# Designing a minibinder against a thioredoxin family protein

A cysteine sits among loops rich in proline and glycine at this site on the target, a thioredoxin family protein from Actinomycetota. A 93-residue minibinder faces it with its second and third helices. All structures and outcomes here are model predictions, and experiments might show something different.

Target sequence: MDVELLYFDQCPHWRLADERLREALTAVGRADQSISYVQVDTAEDAAGSGFAGSPTILVNGRDPFRAPGPTPGGLSCRLFSTPNGLAGSPTVEQLSSVLR

Starting binder sequence: NPALRRAIRRLIREIRRLLRRYLRENEDGGESEETREQVKFLVMVVIQYIQQEEFEDAVELIDLIMKNNEGNPSVVRIFSEIKRAVRRFMRAQ

Predicted structure:
């Protein structure tokens, strides 16, 4: 399994997403799974990757989360649809579901 | 285009003014701290769309925000005001 976290540093929720991702990996029995962190600094970096706004989480090279609205065309914060509304990170439960 | 960039900066200043008014008017317990922080974040995302000249997508995002917050009149109001500002800007271009 490959797990990547793509982030734009000015979108602060990527740190929360990292914490939740690590928690979810532990919860599904994958505590030894490494995470590849990719900082996205330019629009060219974004265009050459699976980046859909910060944070983007790729599981085996694929983004498992459906965007709740339009996908940004560059360096921007990402929104997730969660049971509690629009947020800057998936829940631990949402991450656990895609990591099993 | 320098003229477009100046117009974008004016629009962003207006949006930030609307956000500051919302935060002042809701400071004294009308909104939870969590709701105020969420609104700050969502306004920042709208501004990022505008900075990247994604104006129609910014409007679509605002509509989604308003739908997801339809039970909170203060949140619907600020995003309705932001939507009107963005549409006025788009017509002037």
């Amino acid at each position: 399994m490959d797990v990547e976290l793509l982030y734009f540093d000015q979108c602060p929720h990527w740190r929360l997403a990292d914490e939740r991702l690590r928690e979810a990996l532990t919860a599904v029995g994958r505590a030894d799974q490494s995470i590849s962190y990719v900082q996205v600094d330019t629009a060219e970096d974004a265009a050459g990757s699976g980046f859909a706004g910060s944070p983007t989480i790729l599981v085996n090279g694929r983004d498992p989360f459906r965007a709740p609205g339009p996908t940004p065309g560059g360096l921007s914060c990402r929104l997730f649809s969660t049971p509690n509304g629009l947020a800057g990170s998936p829940t631990v439960e949402q991450l656990s579901s895609v990591l099993r | 285009n320098p003229a477009l960039r100046r117009a974008i900066r004016r629009l962003i200043r207006e949006i930030r003014r609307l956000l500051r008014r919302y935060l002042r008017e809701n400071e004294d317990g009308g909104e939870s701290e969590e709701t105020r922080e969420q609104v700050k974040f969502l306004v920042m995302v709208v501004i990022q769309y505008i900075q990247q000249e994604e104006f129609e997508d910014a409007v679509e995002l605002i509509d989604l925000i308003m739908k997801n917050n339809e039970g909170n009149p203060s949140v619907v109001r600020i995003f309705s005001e932001i939507k009107r500002a963005v549409r006025r800007f788009m017509r002037a271009q």

Each design mutates the parent, meaning the best binder so far.

## Helix 2 and the cysteine loop

Design 1 combines Q to L at position 48, in helix 2, with D to F at position 57, in helix 3. Q48 hydrogen-bonds to the backbone of target C77, and D57 rests on target P70. The variant's predicted grip loosens. No reliable pose emerges, and the effects of the two mutations cannot be separated.

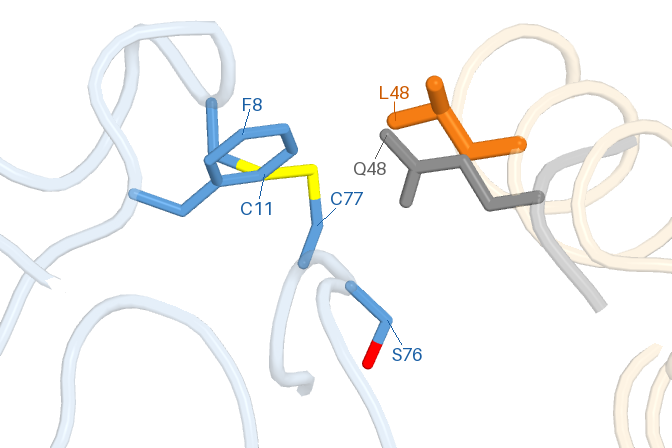
Q to L at position 48, with the old side chain gray, the new one orange and target F8, C11, S76 and C77 blue. Dashes in these pictures mark polar contacts in a single prediction; the description keeps to bonds found in a majority of the models.

Design 2 makes Q to N at position 52, where the glutamine touches target G74 and L75 and hydrogen-bonds to the L75 backbone. Against the parent, predicted binding is stronger, and N52 is carried forward. The backbone bond persists, binder E54 gains one to target G73, and binder V45 leaves target C77. The shorter amide may draw the loop closer.

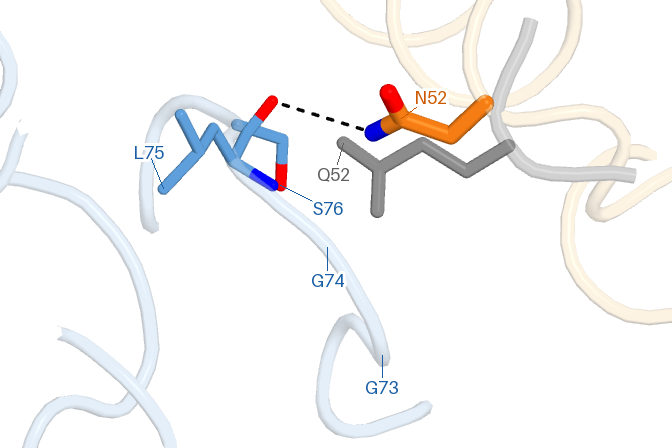
Q to N at position 52, beside target G73 through S76.

Design 3 makes L to S at position 42, whose leucine lies against target L79. The prediction marks it as strongly affinity-reducing. The binder has no dependable placement, plausibly because a small polar serine cannot cover the target's leucine.

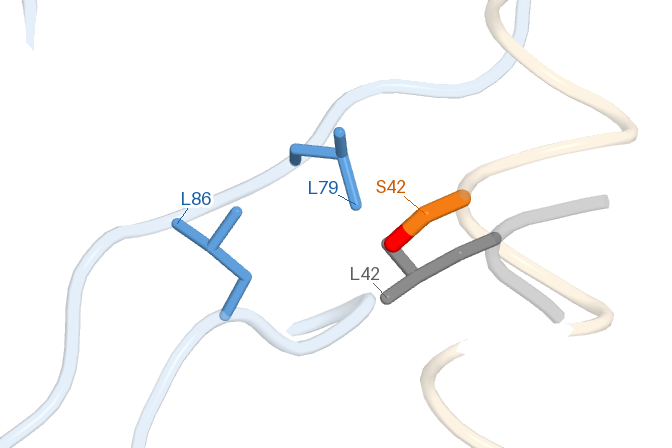
L to S at position 42, with target L79 and L86.

Design 4 makes Q to L at position 48 alone. The glutamine touches target S76 and C77 and bonds to the C77 backbone. In this variant, modelled binding is far weaker than in the parent. The pose is unresolved, but leucine's inability to form a side-chain hydrogen bond is a likely cause.

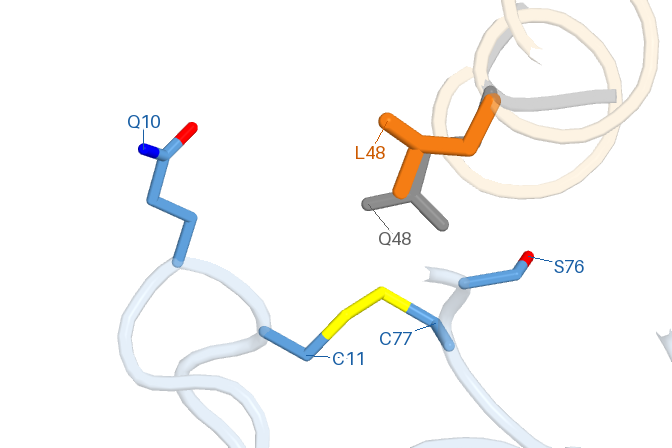
Q to L at position 48, with target Q10, C11, S76 and C77.

## Along the proline and glycine stretch

Design 5 examines Y to R at position 49, in helix 2, where tyrosine bonds to the backbone of target P70 and leans on P72. Predicted binding is enhanced, and R49 joins the parent. Arginine preserves these contacts, while binder Q48 gains a hydrogen bond to target S76. A more flexible donor may let the helix settle better.

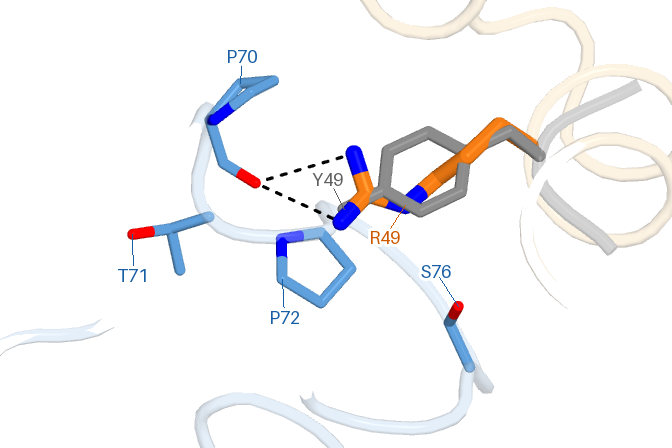
Y to R at position 49, with target P70, T71, P72 and S76.

Design 6 makes N to Q at position 52, where asparagine bonds to the backbone of target L75. The computed grip loosens. Glutamine makes the same bond, but binder Q48 loses its bond to target S76, suggesting that the extra length disturbs the neighbouring fit.

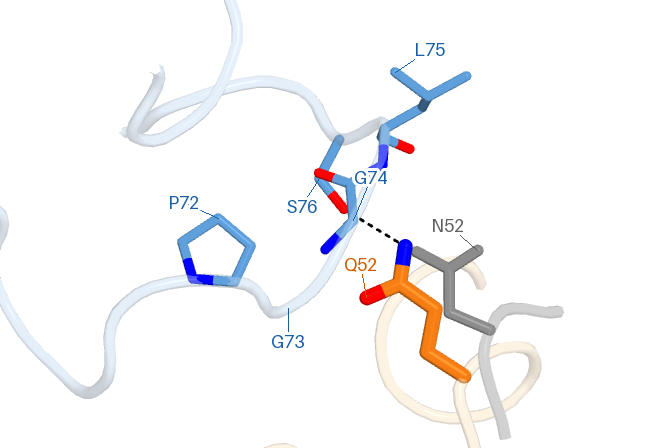
N to Q at position 52, beside target P72 through S76.

Design 7 makes R to L at position 49, replacing the arginine that bonds to target P70 and touches P72. Compared with the parent, it is predicted to bind far more weakly. No trustworthy pose results. Unlike tyrosine and arginine, leucine offers the backbone no side-chain donor, which probably matters.

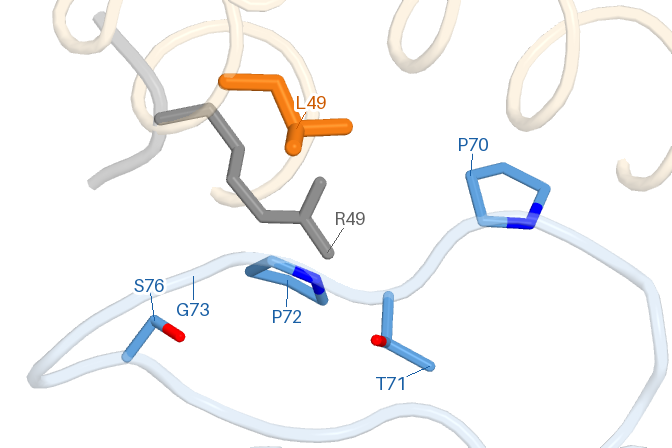
R to L at position 49, with target P70 through G73 and S76.

Design 8 makes Q to W at position 48, whose amide bonds to target S76 and the C77 backbone. The mutation is computed to be sharply affinity-reducing. Tryptophan lies against target F8 and L75 instead, and binder F41 parts from target C77. Hydrophobic bulk seems a poor substitute for the amide's bonds.

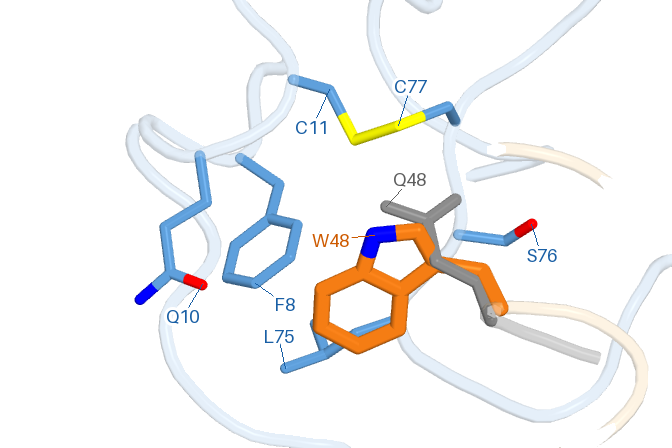
Q to W at position 48, with target F8, L75, S76 and C77.

Design 9 makes D to Y at position 57, where aspartate meets target P70. The variant's predicted hold is much weaker than the parent's. Tyrosine contacts target P72, binder Q48 loses its bond to target S76, and target P70 loses its bond with binder R49 and its contact with binder E60. The ring may displace the loop.

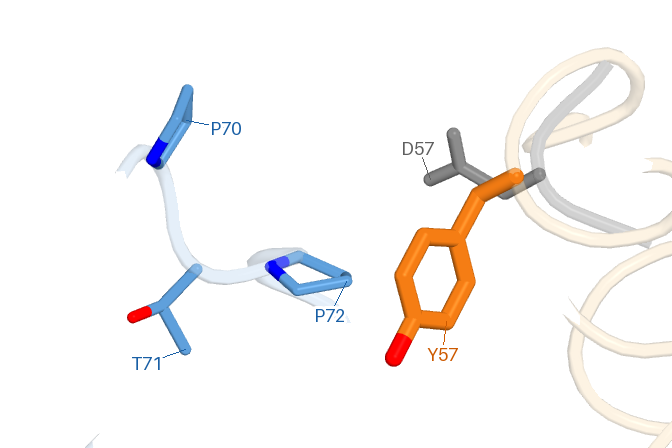
D to Y at position 57, with target P70, T71 and P72.

## Helix 3 and the neighbouring polar contacts

Design 10 examines E to V at position 31 together with L to V at position 64. E31, in a loop, has no lasting target contact, while L64, in helix 3, touches target P68 and L86. Modelled binding is enhanced, and both mutations are kept. V31 stays unengaged, V64 touches only P68, and binder L42 now reaches L86. A smaller residue at 64 may ease the fit, though neither mutation can be credited alone.

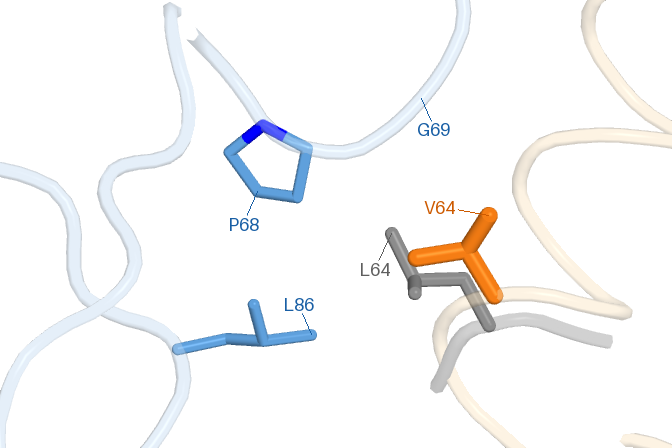
L to V at position 64, with target P68, G69 and L86.

Design 11 pairs Q to M at position 48 with E to S at loop position 54. Q48 bonds to target S76 and C77, and E54 to the backbone of target G73 and G74. The expected grip loosens greatly. Methionine touches target F8, C11 and C77, serine makes no steady contact, and binder F41, L42 and R49 each give up an interaction. Lost hydrogen bonding at either position could be responsible.

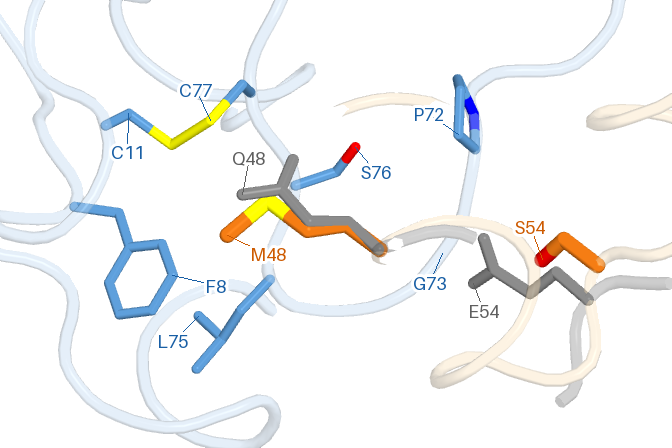
Q to M at position 48 and E to S at position 54, with target F8, C11, G73, S76 and C77.

Design 12 combines D to A at position 57 with E to A at position 60. Both acidic residues rest against target P70. Relative to the parent, computed binding is far weaker. Neither alanine holds a contact, and the bonds from binder Q48 to target S76 and binder R49 to target P70 vanish. The original pair may brace the loop.

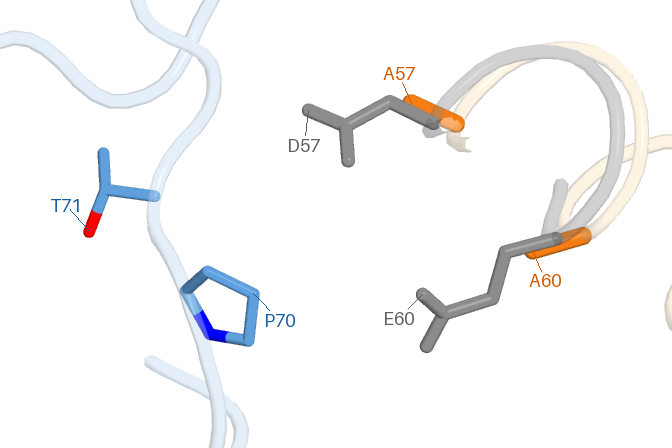
D to A at position 57 and E to A at position 60, with target P70 and T71.

Design 13 joins Q to H at position 48 with L to F at position 61. Q48 bonds to target S76 and C77, whereas L61, in helix 3, only grazes target P70 and L79. The pair is predicted to be strongly affinity-reducing. No clear pose emerges. The other replacements of Q48 make histidine a suspect, but phenylalanine could also crowd the interface.

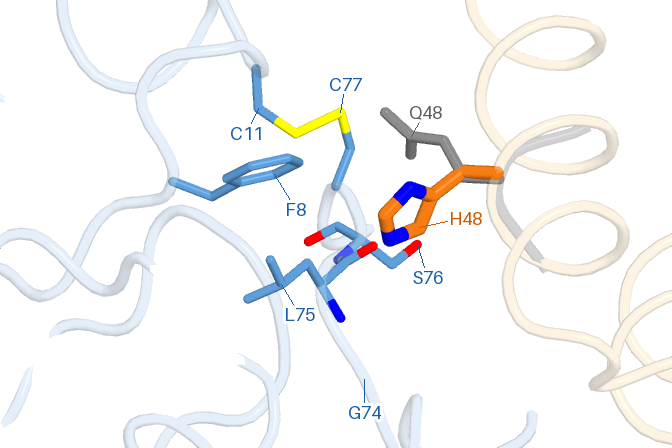
Q to H at position 48, laid onto the parent's pose, with target F8, C11 and G74 through C77.

## Packing around the target's leucines and prolines

Design 14 makes F to L at position 41, in helix 2, where the ring nestles among target H13, C77, L79 and G88. In this variant, predicted binding is far weaker than in the parent. Its placement is uncertain. Leucine probably cannot span the surface that the flat ring covers.

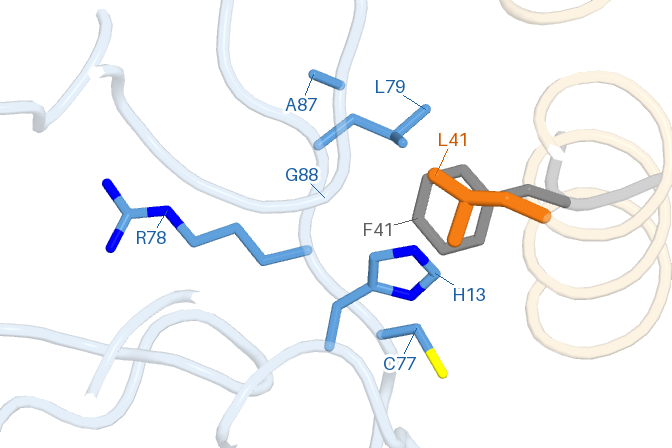
F to L at position 41, with target H13, C77, L79 and G88.

Design 15 examines E to L at position 60, whose glutamate lies along target P70. Computed binding is greatly diminished. No dependable pose is available to explain why, although the position may need a long side chain with a polar tip.

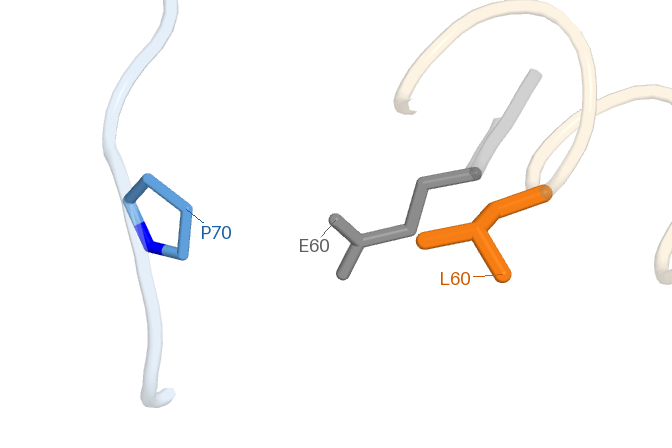
E to L at position 60, beside target P70.

Design 16 makes V to I at position 64, where valine touches target P68. The modelled grip neither tightens nor loosens appreciably, so V64 stays. Isoleucine also touches P68, and binder N52, E54 and L61 gain packing while E54 loses its bond to target G74. These shifts may cancel.

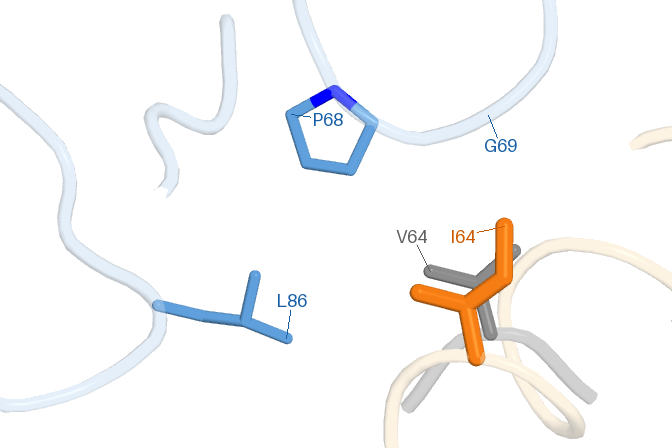
V to I at position 64, with target P68, G69 and L86.

Design 17 makes V to W at position 45, a helix 2 valine now resting on target L79. The prediction classes it as severely affinity-reducing. The complex has no convincing arrangement, likely because tryptophan is too large for the middle of the interface.

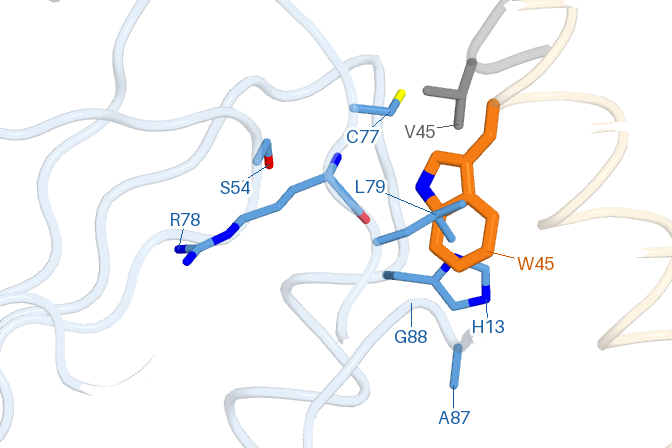
V to W at position 45, with target H13, C77, R78 and L79.

Design 18 combines R to L at position 36 with R to Y at position 49. R36, in helix 2, has no persistent target contact, while R49 bonds to target P70 and touches P72. The variant's expected hold is much weaker than the parent's. L36 remains unengaged and Y49 keeps arginine's contacts, but binder Q48 loses its bond to target S76 and its packing against C77. This echoes design 5, though position 36 may contribute.

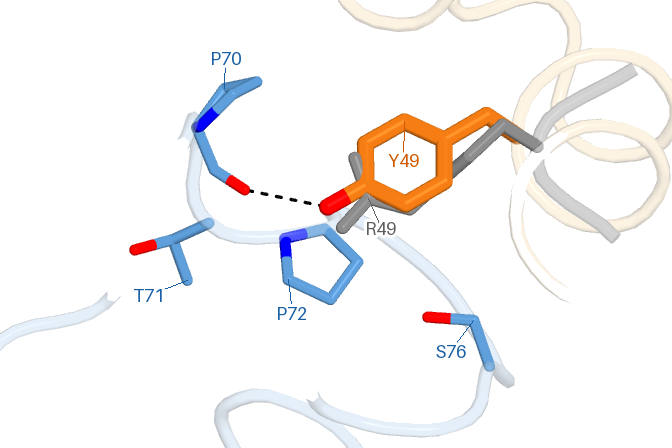
R to Y at position 49, with target P70, T71, P72 and S76.

Design 19 makes Q to L at position 38, in helix 2, where glutamine hydrogen-bonds to the backbone of target L86. In this variant, predicted binding is stronger than in the parent, and L38 is kept. The leucine merely brushes L86, and binder L42 loses contact with that residue. The contacts do not explain the gain.

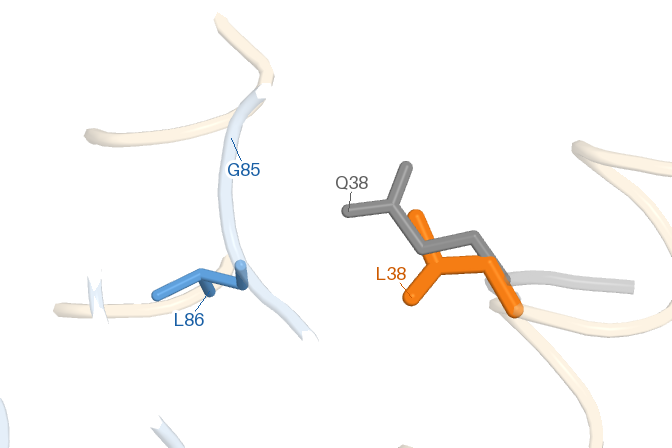
Q to L at position 38, with target G85 and L86.

## The whole interface

Design 19 is the best overall, with a confidently modelled interface and far stronger predicted binding than the starting binder. It carries the new residues V31, L38, R49, N52 and V64.

Final binder sequence: NPALRRAIRRLIREIRRLLRRYLRENEDGGVSEETRELVKFLVMVVIQRIQNEEFEDAVELIDVIMKNNEGNPSVVRIFSEIKRAVRRFMRAQ

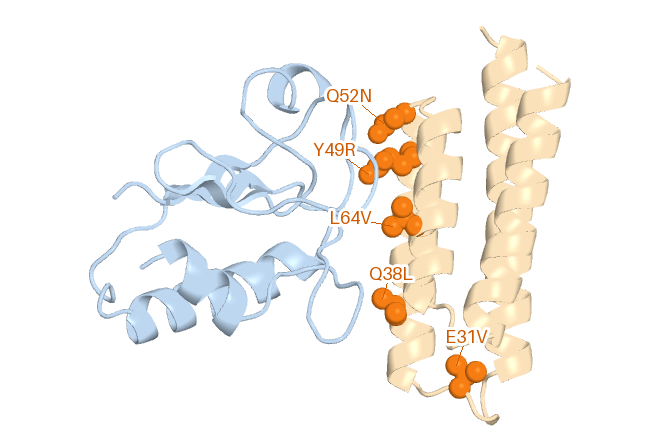
The final complex, with the target pale blue, the binder pale orange and side chains that differ from the start as orange spheres.

The predictions favor a binder that meets the target's loop backbone with polar side chains of suitable length. Glutamine at 48 is central, bonding to target S76 and C77, and every design that replaces it fares worse. Around it, the preferences are arginine at 49 for target P70 and asparagine over glutamine at 52 for target L75. Glutamate at 54 bonds to target G73 and G74, although its contribution is not isolated.

For packing, the predictions favor phenylalanine at 41, leucine at 42 and a compact valine at 45 near target L79, with binder D57 and E60 against target P70. Valine and isoleucine serve about equally at 64, and leucine is preferred to glutamine at 38. The changes to avoid are hydrophobic replacements at 48, 49 and 60, large rings at 45 and 57, and trimming the side chains at 41, 42, or 57 and 60 together.